# Reading an antibody interface on a DUF5615 family protein

A phenylalanine sits on a helix studded with glutamates, putting a greasy ring amid negative charge. It marks the site studied here on a DUF5615 family PIN-like protein from Bacteroidota. The binder is an antibody Fv.

Target: MKFLANENFPLKSFRILQDKGYDIKHIGLELPSVTDEEVMAFAIEEGRAIITFDSDYGELVYKHGYKPPGVIYLRWK

Starting design: VH: QVQLQQSGPELVKPGASVKMSCKASGYTFTDDDIGWVKQRTGQGLEWIGEIKPENGNTYYNEKFKDKATLTADKSSNTAYMQLSSLTSEDSAVYFCARLNKGLRFALDYWGQGTTVTVSS VL: DIELTQSPASLSASVGETVTITCRASGNIFSFLAWYQQKQGKSPQLLVYKASNLADGVPSRFSGSGSGTQYSLKINSLQPEDFGSYYCQHTIGSRARTFGGGTKLEIK

Here is the predicted structure of the unmutated complex.
């Protein structure tokens, strides 16, 4: 499964996942000053599930009618 | 000023390989990516693929994945494309261009093109 | 992969006229569309990025518009130096950044 970390996803957490061998990109590294629409467009085009620590992000995605491959909410202990 | 200087024209035999270069100057080479575009005489533009000079990652148009190999050398600010198993269909002008992330991946600066002629 | 259908394939117009070139995408490209001008024997040059933003140094008589699957490039008050070919390109994602088939603009 391919992943896209949202713009506020911590870079340290992103590098940990990348080092573990996940196919993951960070939208903040791919596109400067991204909008929510641009995150959705990137995720849809590249077939990436959005991964985020922001618990409200999934509702925001579906409220605008975009349909990315998925939204995955993470929590770190 | 941003410049992409490409290597000179190539006349090659069918079945051979050719490697062309694209030297970047006027910007930080690792800040943006390099895309490659094919244009046959009298025809439109075809996307070949791209390389991220920062880490060497490549992404190819499926049509070219077994034809083209993209590399980059950060120490010389140079991107390369190798074409293998050449046929007459590979005779074209090949452009490199800067894939500008801030312009949402538009190709804002182009090299002058490298003409490849596969002998008939 | 998303295909871009560009129309017309060729166009003749007089200096001072306004022309419009269209680019239709087979799926939503979210305004990730660029326009390029190519003069005979030269490299392409960027005109418009993200559907409607003019690149630095491009005359204001050029404008891009559109969203979703329908995009246009408009050239107001056509000048002799505008002769050449025009290409659209969808630019989102790294799988394929496909070009339209091109429009050859000839000045009468």
């Amino acid at each position: 499964m391919k992943f896209l970390a949202n713009e506020n996803f911590p870079l340290k957490s992103f590098r940990i996942l990348q080092d573990k061998g996940y196919d993951i990109k960070h939208i903040g590294l791919e596109l400067p000053s991204v909008t929510d629409e641009e995150v959705m467009a990137f995720a849809i085009e590249e077939g990436r599930a959005i991964i985020t620590f922001d618990s409200d992000y999934g509702e925001l995605v579906y409220k605008h009618g975009y349909k990315p491959p998925g939204v995955i909410y993470l929590r770190w202990k | 000023q941003v410049q992409l200087q490409q290597s000179g024209p190539e006349l090659v035999k069918p079945g051979a390989s050719v490697k062309m270069s694209c030297k970047a100057s006027g910007y930080t080479f690792t800040d943006d990516d390099i895309g490659w575009v094919k244009q046959r005489t009298g025809q439109g533009l075809e996307w070949i693929g791209e390389i991220k000079p920062e880490n060497g990652n490549t992404y190819y148009n499926e049509k070219f994945k077994d034809k083209a190999t993209l590399t980059a050398d950060k120490s010389s600010n140079t991107a390369y494309m190798q074409l293998s198993s050449l046929t007459s269909e590979d005779s074209a002008v090949y452009f490199c261009a800067r894939l500008n992330k801030g312009l949402r991946f538009a190709l804002d600066y182009w090299g002058q093109g490298t003409t490849v002629t596969v002998s008939s | 992969d998303i295909e871009l259908t560009q129309s017309p394939a060729s166009l003749s117009a007089s200096v001072g006229e306004t022309v419009t070139i269209t680019c239709r995408a087979s799926g939503n490209i979210f305004s990730f569309l660029a326009w390029y001008q190519q003069k005979q024997g030269k490299s392409p040059q960027l005109l418009v990025y993200k559907a409607s933003n003019l690149a630095d140094g491009v005359p204001s008589r050029f404008s891009g518009s559109g969203s979703g699957t329908q995009y246009s490039l408009k050239i107001n008050s056509l000048q002799p130096e505008d002769f050449g070919s025009y290409y659209c390109q969808h630019t989102i994602g790294s799988r394929a950044r496909t070009f339209g088939g091109g429009t050859k603009l000839e000045i009468k």

Every structure and every effect on binding here is predicted by computer, not measured. Numbering is sequential along each chain. Binder residues carry VH or VL, and residues without a prefix belong to the target. Each variant is built from and compared with the reference, the best design so far.

## The flanks of the site and CDR-H3

Q: VH K52 forms a salt bridge with E30, and VL R95 hydrogen-bonds to the E45 backbone. What do VH K52Y and VL R95P do together?

A: The variant is a poorer predicted binder, with no reliable pose. Both edits remove a positive charge facing an acidic site, and proline may also distort CDR-L3, but their effects cannot be separated.

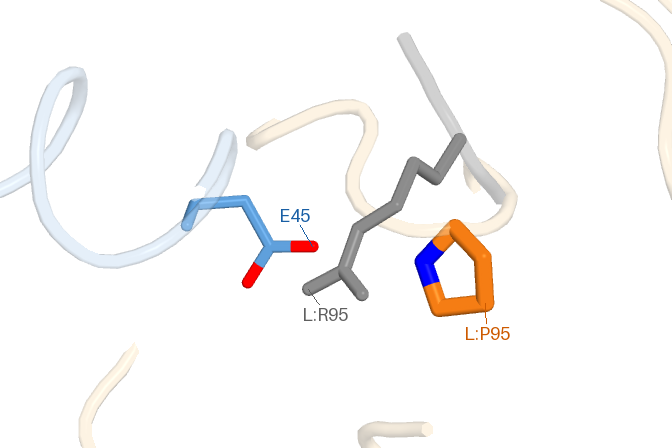
Close-up of VL R95P beside E45, with the old side chain gray, the new one orange and target residues blue. In every panel, a dashed line is a polar contact in that particular model; some don't hold up in repeat predictions, and the text doesn't count them.

Q: VH G102, in CDR-H3, only grazes P32. What follows from VH G102V?

A: The modelled interaction gets stronger, and this variant becomes the reference. Valine packs against P32, probably supplying nonpolar surface that glycine lacks. That appears to outweigh VL F30 losing contact with I44.

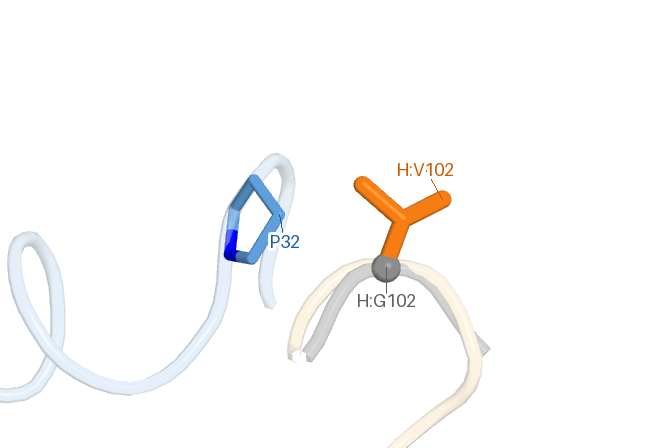
VH G102V next to P32.

Q: VH R104 lies against L31 and E38, hydrogen-bonds to the backbone of P32 and S33, and forms a salt bridge with E38. VL I92 rests on A41, F42 and E45. How does VH R104G with VL I92K fare?

A: It is a far poorer predicted binder and finds no dependable pose. Either stripping away the arginine's contacts or placing a charge on a nonpolar patch could be responsible.

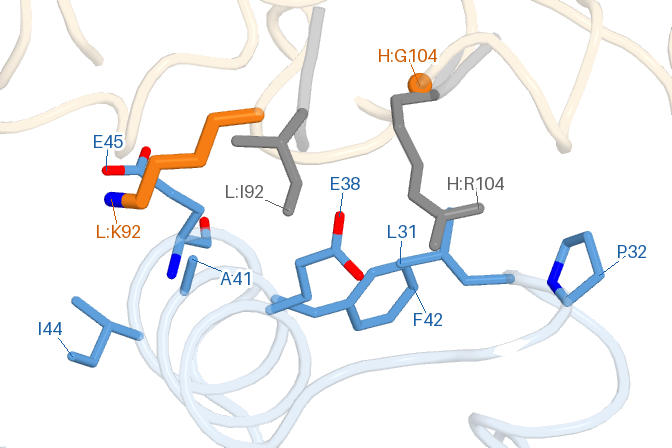
VH R104G and VL I92K with L31, P32, E38, A41, F42 and E45.

Q: VH K52 still pairs with E30. What happens when VH K52E reverses its charge?

A: The modelled interaction is about the same, so the reference stays. The glutamate sits near the like charge of E30, while VL F30 regains I44. The salt bridge seems dispensable, perhaps because water screens it.

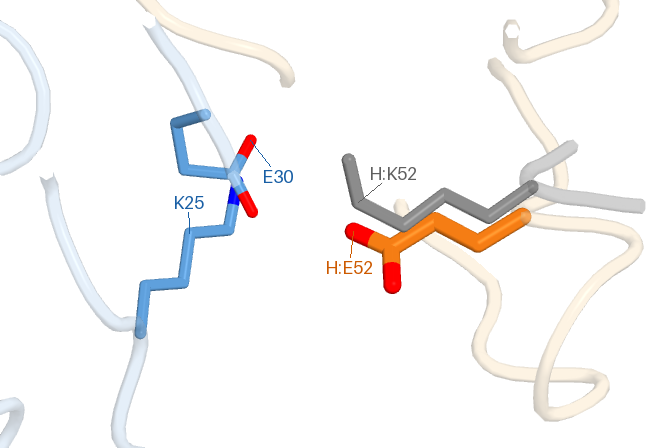
VH K52E near K25 and E30.

## The face around F42

Q: VL F30 leans on A41, and VL G93 lightly brushes E45 and E46. What comes of VL F30Y plus VL G93A?

A: The modelled interaction gets much weaker, and the binding pose is uncertain. The added hydroxyl may fit poorly against the helix, or the added methyl may strain CDR-L3. Neither edit is tested alone.

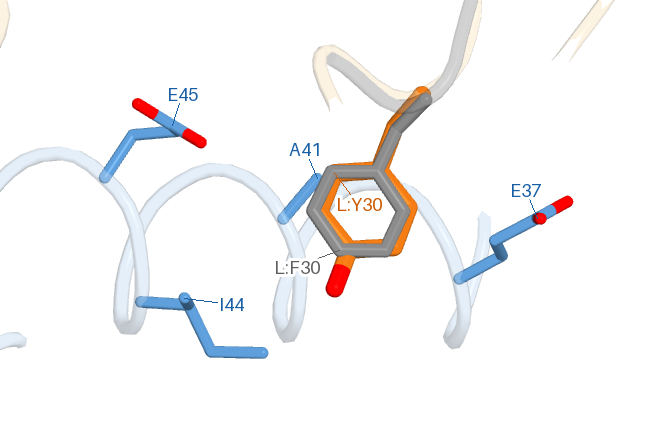
VL F30Y beside E37, A41, I44 and E45.

Q: VH Y59 lies against K25, and VL I92 covers A41, F42 and E45. What is the effect of VH Y59E with VL I92P?

A: This is a poorer predicted binder, without a trustworthy pose. Glutamate could in principle pair with K25, but it gives up the ring's packing, while proline shortens a nonpolar contact and constrains its loop. Either could explain the decline.

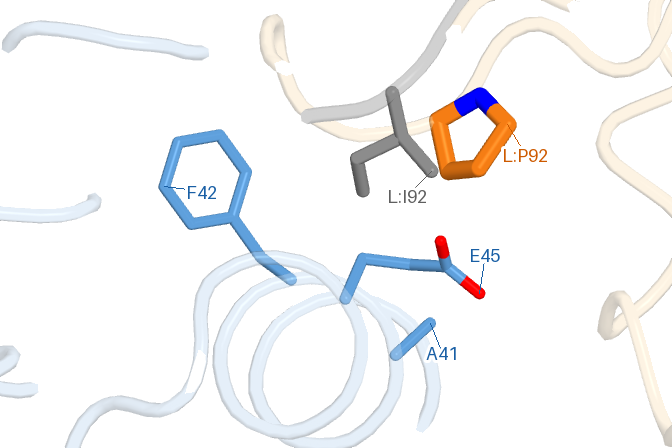
VL I92P facing A41, F42 and E45.

Q: VH F105 nestles against E30, L31 and F42. What does VH F105Y change?

A: The variant is a better predicted binder and takes over as the reference. Tyrosine keeps that packing and hydrogen-bonds to both the side chain and backbone of E30, which likely explains the gain. Elsewhere, VL H90 bonds to E45 and VL F30 reaches I44, while VL I92 leaves A41.

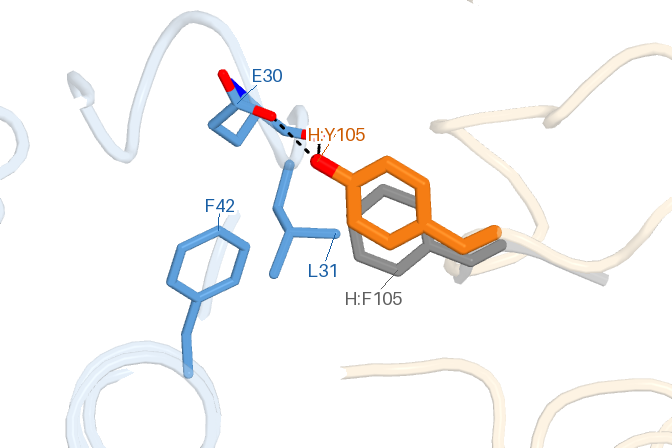
VH F105Y among E30, L31 and F42.

## CDR-H3 and the stretch from L29 to E38

Q: VH R104 combines packing, backbone hydrogen bonds and a salt bridge to E38. How does VH R104I compare?

A: The modelled interaction gets weaker. Isoleucine keeps only the L31 contact, and VH Y105 slips off F42. Nonpolar bulk apparently cannot replace arginine's reach and polar bonds.

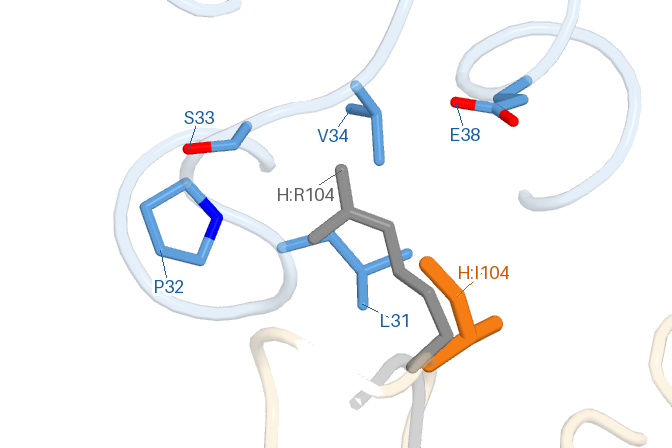
VH R104I with L31, P32, S33 and E38.

Q: VH K101 hydrogen-bonds to the L29 backbone. What does VH K101E do?

A: It gives a much poorer predicted binder that has no convincing pose. A glutamate side chain cannot donate a hydrogen bond to a backbone carbonyl, and it brings negative charge close to E30. Both probably count against it.

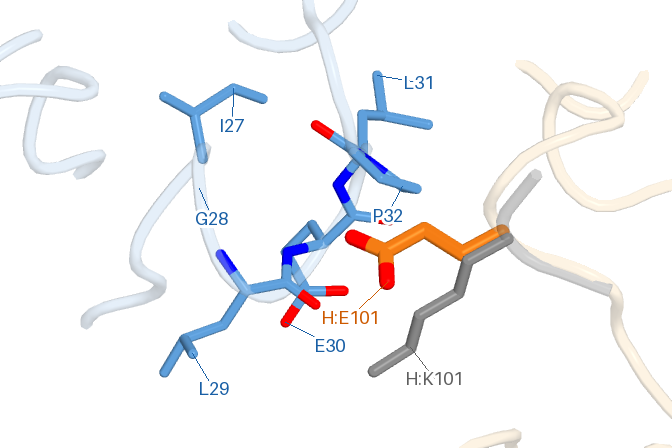
VH K101E beside L29, E30, L31 and P32.

Q: Starting from that same lysine and its bond to L29, what about VH K101R?

A: Predicted binding is essentially unchanged, and the edit is not kept. Arginine preserves the L29 bond and lies against E30, and VH V102 renews its packing on P32. Together with the glutamate result, this suggests that a positively charged donor suits the position.

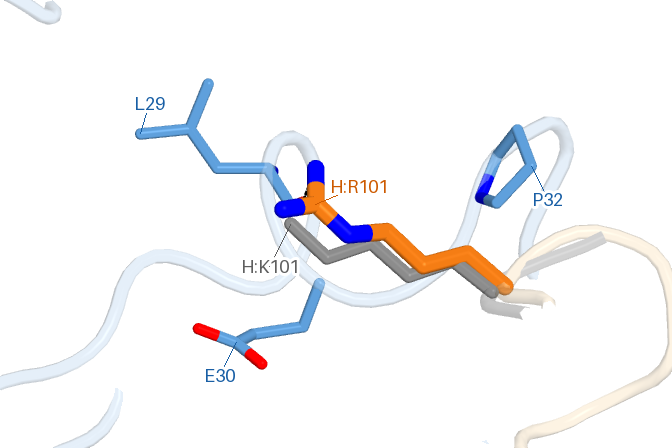
VH K101R near L29, E30 and P32.

## The helix face and its neighboring loop

Q: VL F30 now touches A41 and I44, while VL G93 barely meets E45 and E46. How do VL F30L and VL G93D perform?

A: The modelled interaction gets far weaker, with no well-defined pose. Leucine offers less surface than the ring, and aspartate adds negative charge beside glutamates. The pairing leaves open which matters more.

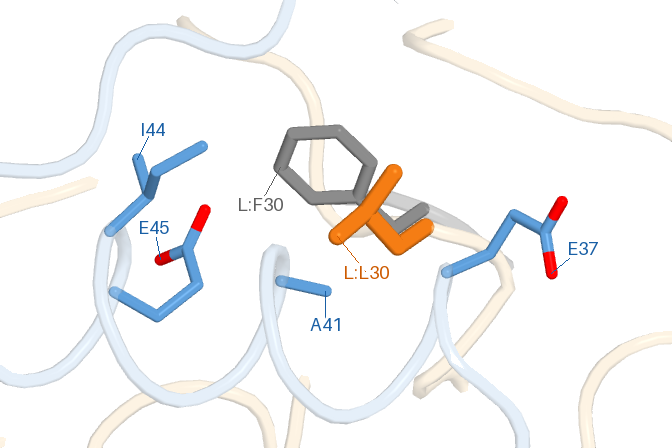
VL F30L beside E37, A41, I44 and E45.

Q: VL F32 sits against E38 and A41, and VL I92 against F42 and E45. What results from VL F32T with VL I92S?

A: The result is a far poorer predicted binder whose placement is unresolved. Both side chains become smaller and polar, which probably uncovers the helix's nonpolar face.

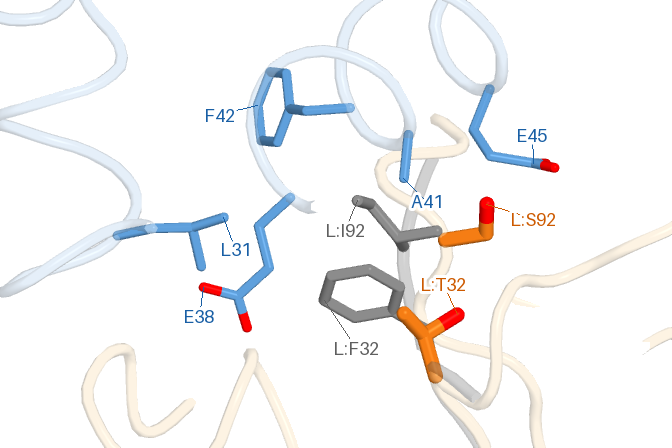
VL F32T and VL I92S with L31, E38, A41, F42 and E45.

Q: VH R104 spans L31, the P32 and S33 backbone, and the charge of E38. What happens with VH R104Y?

A: The modelled interaction gets weaker. Tyrosine packs on L31 and P32 and bonds to the S33 backbone, but the salt bridge is gone. VL gains contacts with L31, A41 and E46, while VH Y105 loses F42 and VL F30 loses I44. Since isoleucine also falls short, pairing with E38 probably matters.

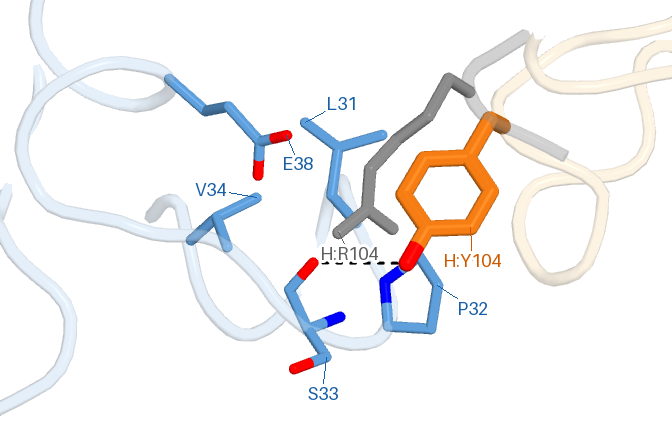
VH R104Y with L31, P32, S33 and E38.

## The rim and the light-chain loops

Q: VH N55 only skims Q18, and VL G93 does the same at E45 and E46. What do VH N55R and VL G93N bring?

A: The variant is a better predicted binder, and both edits pass into the reference. The arginine forms a salt bridge with D19, hydrogen-bonds to Q18 and lies against R15 despite their like charges. The asparagine bonds to the E45 backbone, and VL R95 gains a salt bridge with D23. These polar links plausibly extend the interface, though neither edit can be credited alone. VL position 93 evidently need not be glycine.

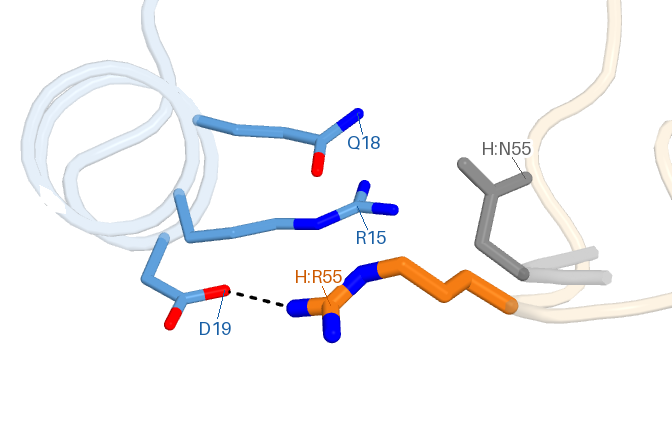
VH N55R beside R15, Q18 and D19.

Q: VH D31 has no lasting target contact, and VL I92 rests on F42 and E45. How does VH D31S with VL I92L fare?

A: The modelled interaction holds about level, and the reference stands. Serine also makes no steady contact, while leucine covers A41, F42 and E45. A nonpolar side chain of similar size seems to do the same job.

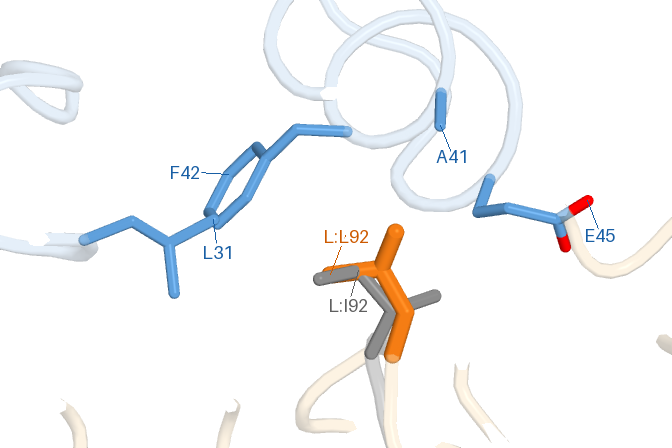
VL I92L with L31, A41, F42 and E45.

Q: With VL I92 still against F42 and E45, what does VL I92K do by itself?

A: It makes a much poorer predicted binder, lacking a reliable pose. Although E45 is near, burying a charge against F42 is probably costly. This edit alone might account for the earlier decline when it accompanied VH R104G.

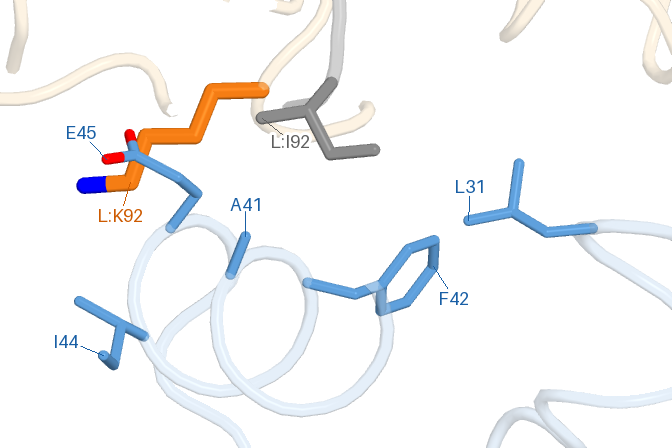
VL I92K among L31, A41, F42, I44 and E45.

Q: VL F32 contacts L31, E38 and A41. VL R95 pairs with D23 and sits near the like charge of K2. What follows from VL F32A and VL R95Y?

A: The modelled interaction gets much weaker, and no pose is well supported. Alanine likely leaves a gap and tyrosine forfeits the salt bridge, but the share of each is unknown.

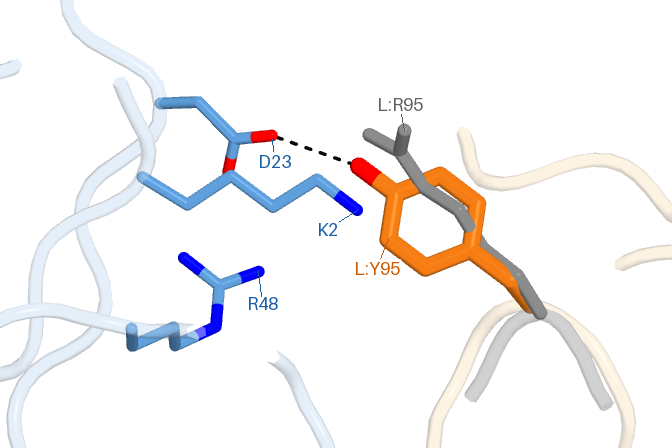
VL R95Y near K2, D23 and R48.

Q: VH K101 bonds to the L29 backbone and lies against E30, while VL F32 covers L31, E38 and A41. What about VH K101R with VL F32T?

A: This is a far poorer predicted binder, with its pose in doubt. VH K101R alone was neutral on an earlier reference, so losing the VL F32 ring is the likelier cause.

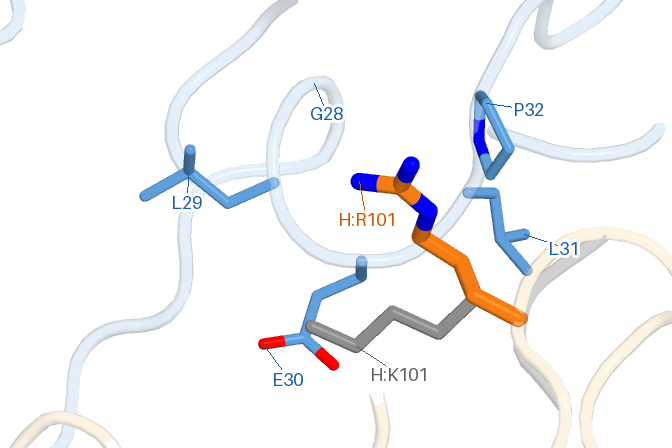
VH K101R beside L29, E30, L31 and P32.

## The whole interface

The best design carries VH N55R, VH G102V, VH F105Y and VL G93N. It is a far better predicted binder than the start, although confidence in its modelled interface is only moderate.

Final design: VH: QVQLQQSGPELVKPGASVKMSCKASGYTFTDDDIGWVKQRTGQGLEWIGEIKPERGNTYYNEKFKDKATLTADKSSNTAYMQLSSLTSEDSAVYFCARLNKVLRYALDYWGQGTTVTVSS VL: DIELTQSPASLSASVGETVTITCRASGNIFSFLAWYQQKQGKSPQLLVYKASNLADGVPSRFSGSGSGTQYSLKINSLQPEDFGSYYCQHTINSRARTFGGGTKLEIK

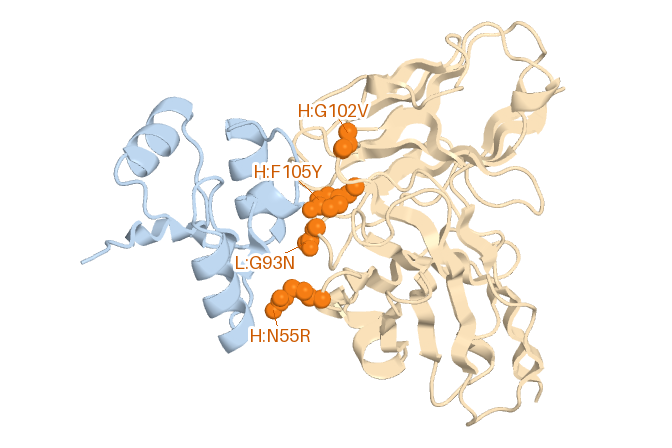
The final complex, with the target pale blue, the binder pale orange and side chains that differ from the start as orange spheres.

The predictions favor nonpolar cover over L31, A41, F42 and I44. That means isoleucine or leucine at VL 92 and probably phenylalanine at VL 32 and VL 30, though those rings are changed only in paired edits. Tyrosine at VH 105 adds hydrogen bonds to E30 while keeping its packing. Valine is preferred to glycine at VH 102, even though its P32 contact does not persist in the final model.

Around this core, the predictions favor arginine at VH 104 for E38 and the loop backbone, and lysine or arginine at VH 101 for the L29 backbone. Arginine at VH 55 and asparagine at VL 93 are favored as a pair, while VH 52 tolerates either charge. The models argue against negative charge at VH 101, lysine at VL 92, uncharged replacements at VH 104, and shrinking the light-chain side chains that cover the helix.